Scientist: Which two proteins are we discussing?

Colleague: The target is the MPN domain-containing protein from Prosthecobacter sp., and the binder is a 91-residue minibinder.

Target sequence: MRRKVRYSFGQFTIQSVREPVVDPVVCNSPDRLMQYWIDHIETSPLHQPDKELFAVVLFNTKIEAVGWHLVSLGSLNETCAHPREILRPVIVGAAYAFAMMHNHPSGCTDPSDADRRMTRRVREASDIIGINLMDHVIVGARPGMPHSYFSFREVGLI

Starting binder sequence: PPYTTNQLLALYILSAAFRRLIERARRSGRGGGDDEDLLDFLYELALDILAPESGNEQAEENVRFFRDFYRENRDEFSSSAAARRRRRRRQ

Structure prediction before any mutation:
Amino acid sequence: MRRKVRYSFGQFTIQSVREPVVDPVVCNSPDRLMQYWIDHIETSPLHQPDKELFAVVLFNTKIEAVGWHLVSLGSLNETCAHPREILRPVIVGAAYAFAMMHNHPSGCTDPSDADRRMTRRVREASDIIGINLMDHVIVGARPGMPHSYFSFREVGLI
Amino acid sequence: PPYTTNQLLALYILSAAFRRLIERARRSGRGGGDDEDLLDFLYELALDILAPESGNEQAEENVRFFRDFYRENRDEFSSSAAARRRRRRRQ
């Protein structure tokens, strides 16, 4: 049974994963988004190194990350990362802009066909909503290896 | 009690998105697909934000107003009814 929060968001619960912004971090590049992932998402008890975590990072008007939200945990497929579940925290949080981030525990950062389709759909929806999708960054985080990333924006897919 | 600042901003975003979706359908002459799914999602989210407390008449009135607004404009997205306006009302 899901609890509804009156006047806030019904079945949607957003505050369980938000961290306070004590020293705001400007995340205007894929390198900084990857560093945000390392500093704030990998340190979360929700993160498990052998599982894919799909997150949305919300930004204020200064492109400072004000929080992140878990969208799904486990292998990514079309059911787990549906555009509406990505956009829900963006709209409810009234973000100025947002980014999508997820990891590949294998260390390979190549986007899947599902990643590409989902990214296209979210970009089109975000244009209509009027909240900018800054990037989609895939983080390669194989234990014992340096972090790497793939940025949809760098290669022109956004 | 009044809506929070974030609720008001979210409702403003949703209202603007509704208007943009309707204009896209009118301009392109097509509805359905991802745009229709997005409209339905935005409507559901707006209802969640507006959901009344039990027995709150003002909240219930706001929900009825927004539902009527959605219904009146939803037909522009039906691919099977693109040029028609149909009203289904209870008697």
């Amino acid at each position: 049974m899901r609890r509804k929060v009156r006047y806030s968001f019904g079945q949607f619960t957003i505050q369980s994963v938000r961290e306070p912004v004590v020293d705001p971090v400007v995340c205007n590049s894929p390198d900084r988004l990857m560093q945000y992932w390392i500093d704030h998402i990998e340190t979360s008890p929700l993160h498990q190194p052998d599982k894919e975590l799909f997150a949305v990072v919300l930004f204020n008007t200064k492109i400072e990350a004000v929080g992140w939200h878990l969208v799904s945990l486990g292998s990514l497929n079309e059911t787990c990362a549906h555009p509406r579940e990505i956009l829900r925290p963006v709209i409810v949080g009234a973000a100025y802009a947002f980014a999508m981030m997820h990891n590949h525990p294998s260390g390979c950062t190549d986007p899947s066909d599902a990643d590409r389709r989902m990214t296209r759909r979210v970009r089109e929806a975000s244009d209509i909503i009027g909240i900018n999708l800054m990037d989609h960054v895939i983080v390669g985080a194989r234990p014992g290896m340096p972090h790497s990333y793939f940025s949809f924006r760098e290669v022109g897919l956004i | 009690p009044p809506y929070t600042t974030n609720q008001l901003l979210a409702l403003y975003i949703l209202s603007a998105a509704f208007r943009r979706l309707i204009e896209r359908a009118r301009r392109s002459g097509r509805g359905g697909g991802d745009d229709e799914d997005l409209l339905d999602f935005l409507y559901e989210l707006a209802l969640d934000i507006l959901a009344p407390e039990s027995g709150n008449e003002q909240a219930e009135e706001n929900v009825r107003f927004f539902r009527d607004f959605y219904r009146e404009n939803r037909d522009e997205f039906s691919s099977s009814a693109a040029a028609r306006r149909r009203r289904r009302r209870r008697q």

Scientist: Where does the binder sit?

Colleague: Its first two helices lie against a target surface that mixes greasy and charged residues. Ile91, Val92, Ala94, Ala125, Ile128 and Ile129 are nonpolar, while Arg84, Arg88, Arg120 and Arg121 bring positive charge and Glu124 a negative one. All structures and binding changes here are computed by a prediction model; nothing is measured in a lab.

Scientist: Take Gln7Glu/Arg24Met first, both in binder helix 1. What do the old residues do?

Colleague: Gln7 has no steady target contact, while Arg24 lies against target Ile128. The mutant shows a large predicted loss. The model no longer settles on a placement for the binder, so there are no new contacts to read, and the pair can't be separated.

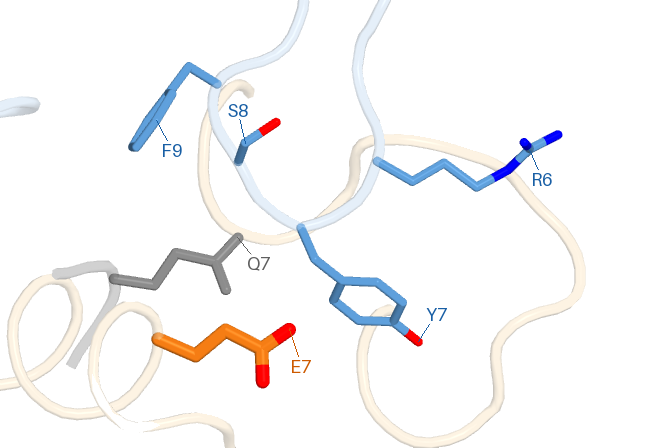
Close-up of Gln7Glu: old side chain gray, new one orange, target residues Arg6, Tyr7, Ser8 and Phe9 blue. Each close-up shows one of several predicted models, with close polar atoms joined by dashes; some don't hold up in repeat predictions, and the text doesn't count them.

Scientist: Next is Phe41Glu/Asp48Val, in helix 2.

Colleague: Phe41 covers target Arg84 and Arg88, and Asp48 only grazes Arg88. There is a plain predicted loss. Glu41 does form a salt bridge with Arg84, and Val48 rests on Arg88, but the binder shifts and Ala10 and Ile13 lose contacts with Ile91 and Ala94. Perhaps the new charge pair doesn't repay the lost nonpolar contact.

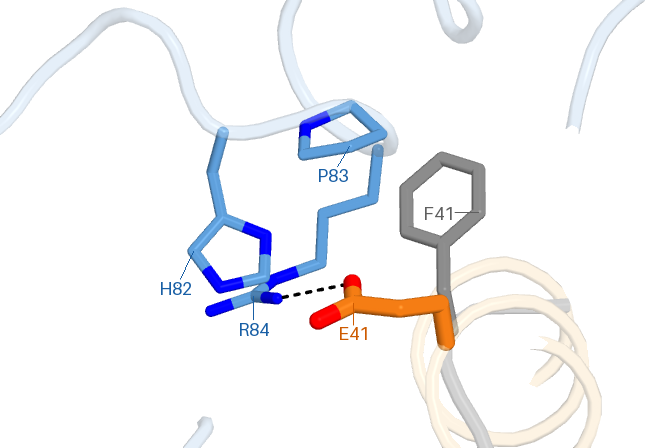
Close-up of Phe41Glu beside target residues His82, Pro83 and Arg84.

Scientist: And Tyr3Phe/Asp35Asn? One is in the loop before helix 1, the other in helix 2.

Colleague: Tyr3 has no steady contact, and Asp35 is only marginally near Ile128. The prediction is again a plain loss. Neither new residue holds the target. The pose moves, and Ile13 gives up Ala94 and Ile131 while Phe41 gains Pro83. The contacts don't show why two such peripheral changes matter.

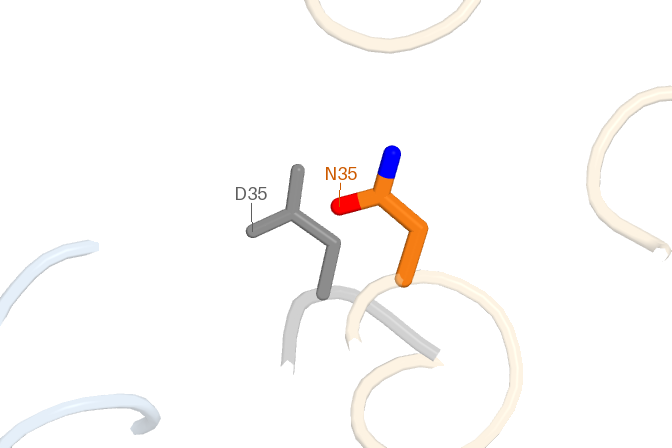
Close-up of Asp35Asn, with no target residue near enough to be drawn.

Scientist: What about Ile13Arg/Phe41Leu, one mutation in each helix?

Colleague: Ile13 packs against target Ala94 and Ile131, and Phe41 against Arg84 and Arg88. This mutant has a predicted gain, so both mutations are kept and it becomes the reference. Arg13 hydrogen-bonds to the backbone of Ala95 and still covers Ile131; Leu41 sits on Pro83 and Arg84. Arginine can plausibly serve both polar and nonpolar neighbors here, but the two mutations share the credit.

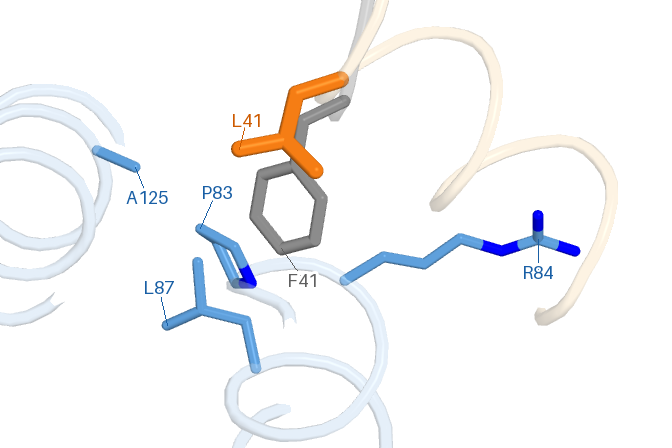
Close-up of Phe41Leu beside target residues Pro83, Arg84, Leu87 and Ala125.

Scientist: On that reference, what does Leu9Tyr/Ala17Lys do in helix 1?

Colleague: Leu9 sits on target Ala94, and Ala17 on Ile128 and Ile129. The predicted loss is large, with no reliable placement left to inspect. A long, charged lysine probably suits the isoleucine pair poorly, though the bulkier Tyr9 may be at fault too.

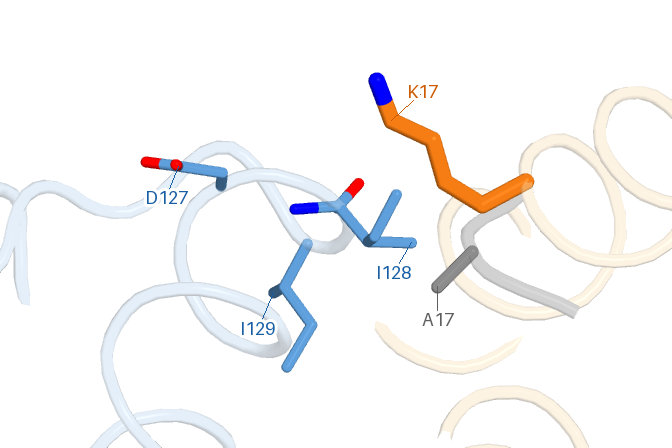
Close-up of Ala17Lys beside target residues Asp127, Ile128 and Ile129.

Scientist: Then Leu9Lys/Ala10Ile, neighbors in helix 1?

Colleague: Leu9 has its Ala94 contact, and Ala10 just reaches Ile91. Predicted binding drops sharply. Ile10 does pack on Ile91, yet Lys9 holds nothing steadily, and Arg13 loses its hydrogen bond to Ala95. Putting a charge where a nonpolar residue met Ala94 is a likely cause, but Ile10 isn't cleared.

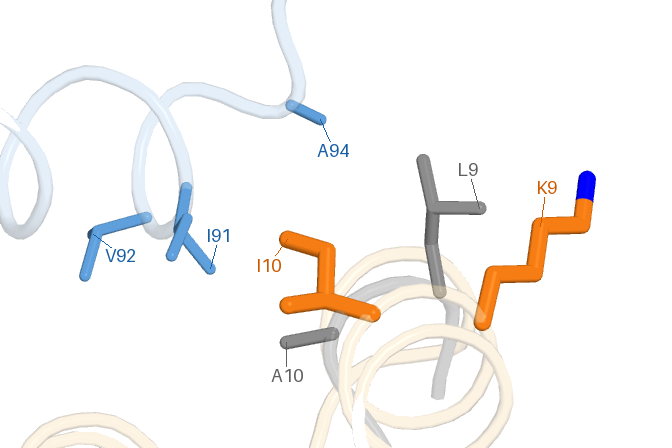
Close-up of Leu9Lys and Ala10Ile beside target residues Ile91, Val92 and Ala94.

Scientist: Does Arg13Ile/Asp37Glu tell us anything about position 13?

Colleague: It restores the starting isoleucine there. Arg13 bonds to the Ala95 backbone and covers Ile131; Asp37, in helix 2, is barely in reach of Arg121. The predicted change is negligible, and the reference stays. Ile13 moves onto Ile129, while Glu37 makes a salt bridge with Arg121. The longer acid may offset the loss of Arg13's hydrogen bond, so arginine isn't shown to be essential.

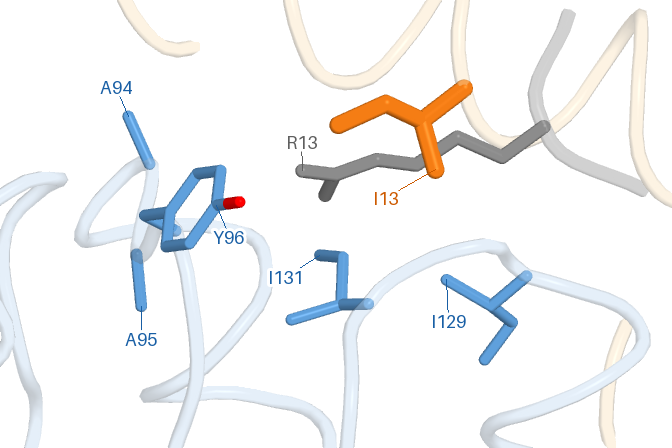
Close-up of Arg13Ile beside target residues Ala94, Ala95, Tyr96, Ile129 and Ile131.

Scientist: How about Asn6Gln/Leu38Ile, at the start of helix 1 and in helix 2?

Colleague: Asn6 hydrogen-bonds to the backbone of target Val92 and touches Ala94; Leu38 packs on Ala125. A large loss is predicted. Ile38 actually contacts more, reaching Pro83, Ala125 and Ile129, but Gln6 finds no steady partner and Leu9 comes off Ala94. The longer glutamine may not fit where asparagine did, though this pair alone can't prove it.

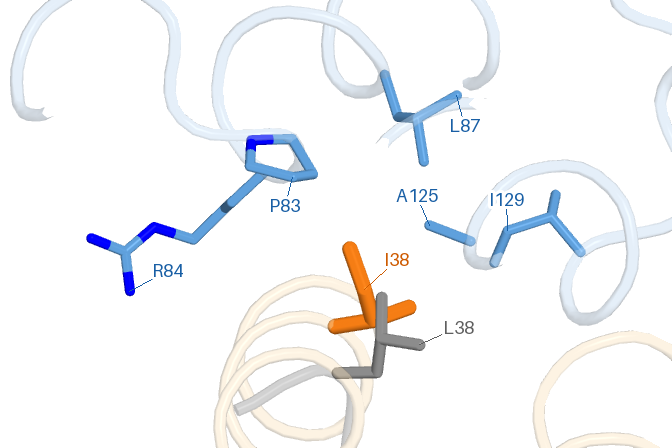
Close-up of Leu38Ile beside target residues Pro83, Arg84, Leu87, Ala125 and Ile129.

Scientist: And Asp37Gln/Leu41Ile, both in helix 2?

Colleague: Asp37 is at the fringe of Arg121, and Leu41 packs on Pro83 and Arg84. Predicted binding is essentially unchanged, so neither is carried forward. Gln37 hydrogen-bonds to Arg121, while Ile41 keeps Pro83 but not Arg84. Those small trades plausibly cancel.

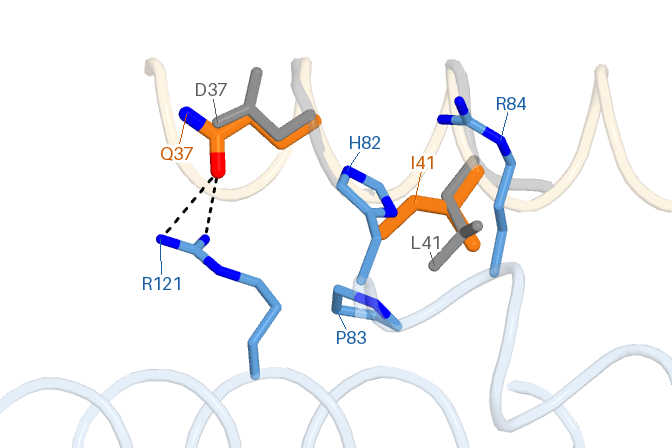
Close-up of Asp37Gln and Leu41Ile beside target residues His82, Pro83, Arg84 and Arg121.

Scientist: What happens with Arg20Glu/Asp48Leu, one in each helix?

Colleague: Arg20 hydrogen-bonds to the backbone of Ile128 and Ile129. Asp48, in the reference pose, makes salt bridges with Arg84 and Arg88. The mutant suffers a large predicted loss. Glu20 keeps only packing on Ile128, and Leu48 turns to Phe9. Losing the acid beside two arginines is a likely contributor, as is losing Arg20's hydrogen bonds.

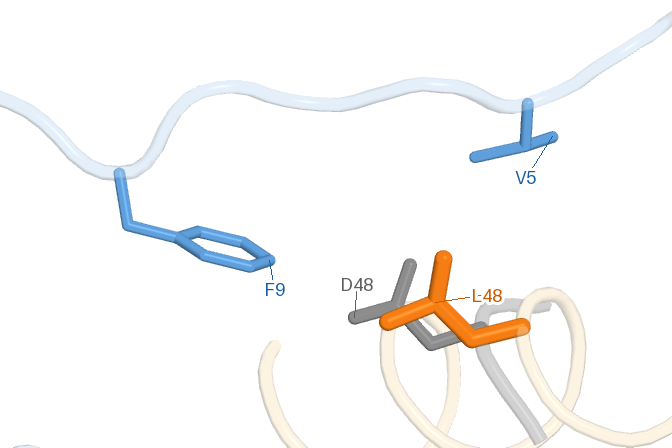
Close-up of Asp48Leu beside target residues Val5 and Phe9.

Scientist: Leu21Ile/Asp37Asn looks gentle. Does the model agree?

Colleague: Leu21, in helix 1, packs on Ile128, and Asp37 hardly meets Arg121. Even so, the predicted loss is large. Ile21 still packs on Ile128, and Asn37 has no steady contact. The pose shifts, costing Leu9 its Ala94 contact and Asp48 its salt bridge with Arg84. The contacts record that damage without showing which mutation starts it.

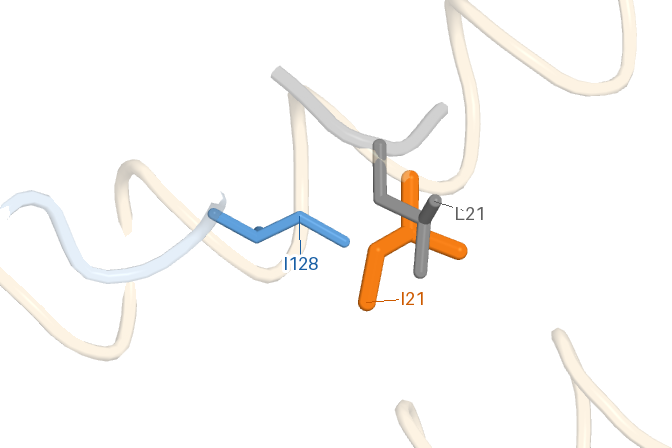
Close-up of Leu21Ile beside target residue Ile128.

Scientist: Consider Asp37Tyr/Leu47Met, again in helix 2.

Colleague: Asp37 has that same marginal approach to Arg121, and Leu47 has no steady contact. Here the model predicts a gain, and the mutant, with both mutations, is the new reference. Tyr37 packs on Arg121, and Asp34 now forms a salt bridge with the same arginine. An aromatic ring can lie well against an arginine side chain, which may help. Met47 still touches nothing steadily, but its share is untested.

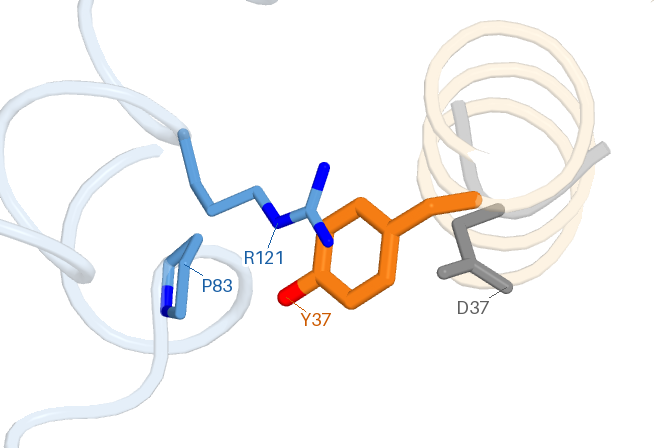
Close-up of Asp37Tyr beside target residues Pro83 and Arg121.

Scientist: Now Arg71Asp/Arg86Ala, in helices 3 and 4?

Colleague: Neither arginine has a steady target contact. Predicted binding stays about level, and the reference stands. Asp71 and Ala86 don't touch the target steadily either, so the likely reason is simply distance from the interface.

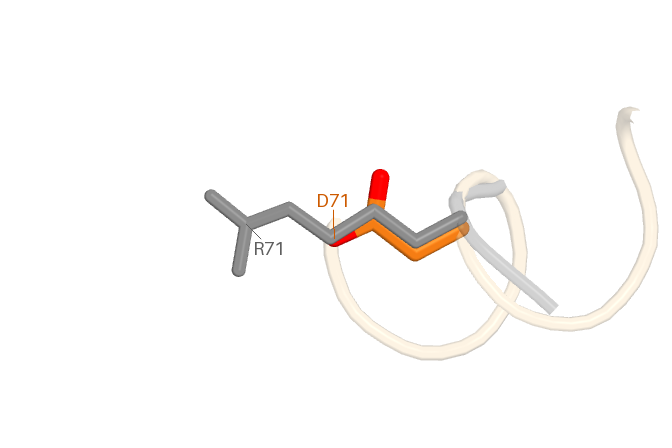
Close-up of Arg71Asp, with no target residue near enough to be drawn.

Scientist: Asp34Ser/Leu38Ile returns to helix 2. What is at stake?

Colleague: Asp34 makes salt bridges with Arg120 and Arg121 but sits near the like charge of Glu124. Leu38 packs on Glu124 and Ala125. No meaningful change is predicted. Ser34 hydrogen-bonds to Glu124, and Ile38 still packs on it. Removing Asp34's charge gives up an attraction and a repulsion together, which may balance out. Ile38 is evidently tolerable in this pairing, which turns more suspicion on Gln6 in the earlier one.

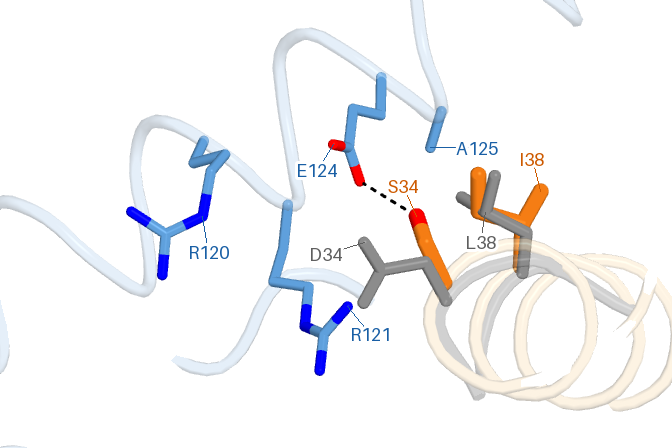
Close-up of Asp34Ser and Leu38Ile beside target residues Arg120, Arg121, Glu124 and Ala125.

Scientist: And Ala17Asn/Asp48Ile?

Colleague: Ala17 packs on Ile128 and Ile129; Asp48 touches Phe12 and has salt bridges with Arg84 and Arg88. The model forecasts a large loss. Asn17 keeps only Ile128, and Ile48 packs on Arg88 and Ile91 without any charge pairing. Leu9 and Arg13 also lose their contacts as the pose shifts. Losing the acid's charge is a reasonable suspect, alongside a polar residue at 17.

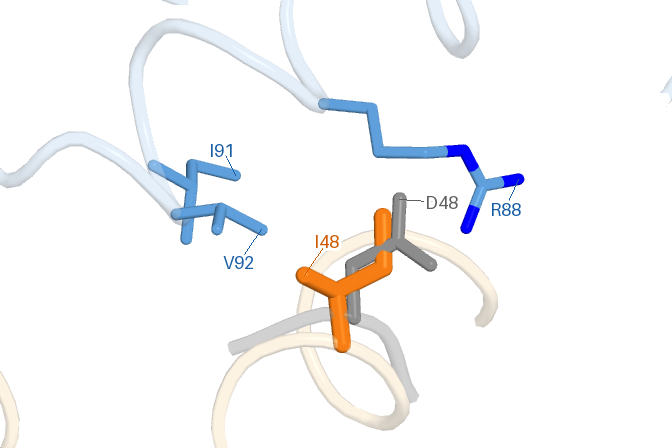
Close-up of Asp48Ile beside target residues Arg88, Ile91 and Val92.

Scientist: Leu38Ala/Glu44Arg changes both size and charge in helix 2. What follows?

Colleague: Leu38 covers Glu124 and Ala125, and Glu44 pairs with Arg84. Predicted binding falls a long way. Ala38 scarcely reaches Ile128, and Arg44 lies against Arg84, positive beside positive. That repulsion probably hurts, and the shortened side chain at 38 may add to it.

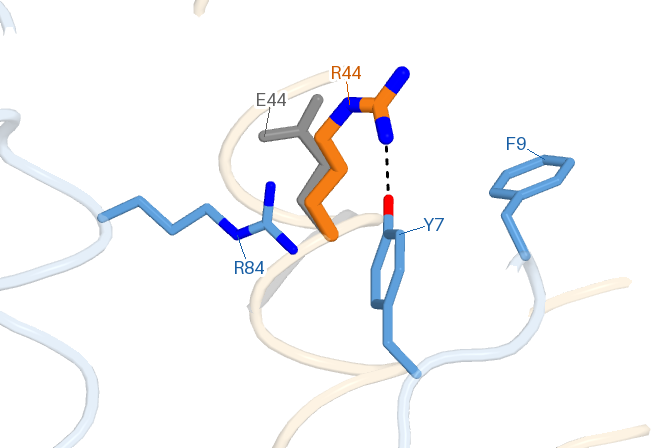
Close-up of Glu44Arg beside target residues Tyr7, Phe9 and Arg84.

Scientist: What of Leu9Asn/Ala51Leu, with position 51 in the loop after helix 2?

Colleague: Leu9 rests on Ala94 and Ala51 on Gln11. The result is a plain predicted loss. Asn9 has no steady contact, and Leu51 makes only slight approaches to Phe9, Gly10 and Gln11. Asn6 also comes away from Ala94. A polar residue at 9 likely suits that nonpolar spot less well, but Leu51 may contribute.

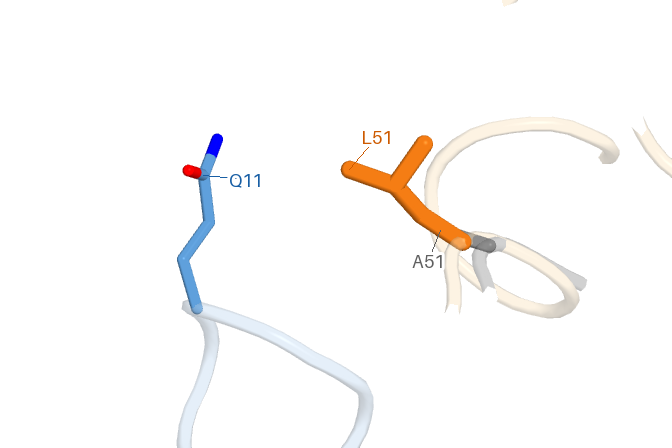
Close-up of Ala51Leu beside target residue Gln11.

Scientist: So which design ends up best?

Colleague: The Asp37Tyr/Leu47Met mutant, which also carries Ile13Arg and Phe41Leu. Its predicted gain over the starting design is large, and the model is confident of its interface.

Final binder sequence: PPYTTNQLLALYRLSAAFRRLIERARRSGRGGGDDEYLLDLLYELAMDILAPESGNEQAEENVRFFRDFYRENRDEFSSSAAARRRRRRRQ

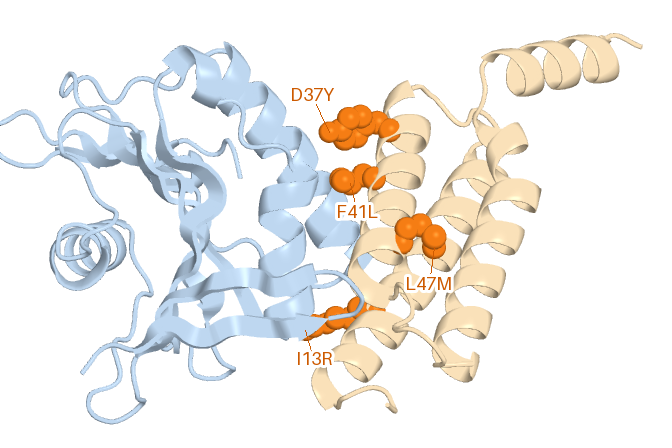
The whole final complex, target pale blue and binder pale orange, with side chains that differ from the start as orange spheres.

Scientist: What does this target want from a binder?

Colleague: The predictions favor a nonpolar face on helix 1. Leu9 meets Ala94, and Tyr, Lys and Asn there all fall in losing pairs. Ala17 and Leu21 meet the isoleucines at 128 and 129; Lys or Asn at 17, and even Ile at 21, accompany large losses. Asn6 and Arg20 add hydrogen bonds to the target backbone, and their replacements also sit in losing pairs. Position 13 is looser, since Arg joins a gain but Ile, paired with Glu37, does about as well.

Scientist: And helix 2?

Colleague: It wants acids facing Arg84 and Arg88. Glu44 and Asp48 do that job; Arg at 44, or Val, Leu or Ile at 48, each appears in a loss. Positions 38 and 41 favor medium-sized nonpolar side chains, with Leu or Ile acceptable, whereas Ala38 and Glu41 belong to losing pairs. At 37, Tyr against Arg121 accompanies a gain, while Glu and Gln hold level in their pairs. Position 34 accepts Asp or Ser.

Scientist: What should a designer avoid?

Colleague: Positive charge beside the target's arginines, and polar or charged residues against Ala94 and the isoleucines. Every mutant here changes two residues, so each of these lessons is a lead to test singly, not a settled rule.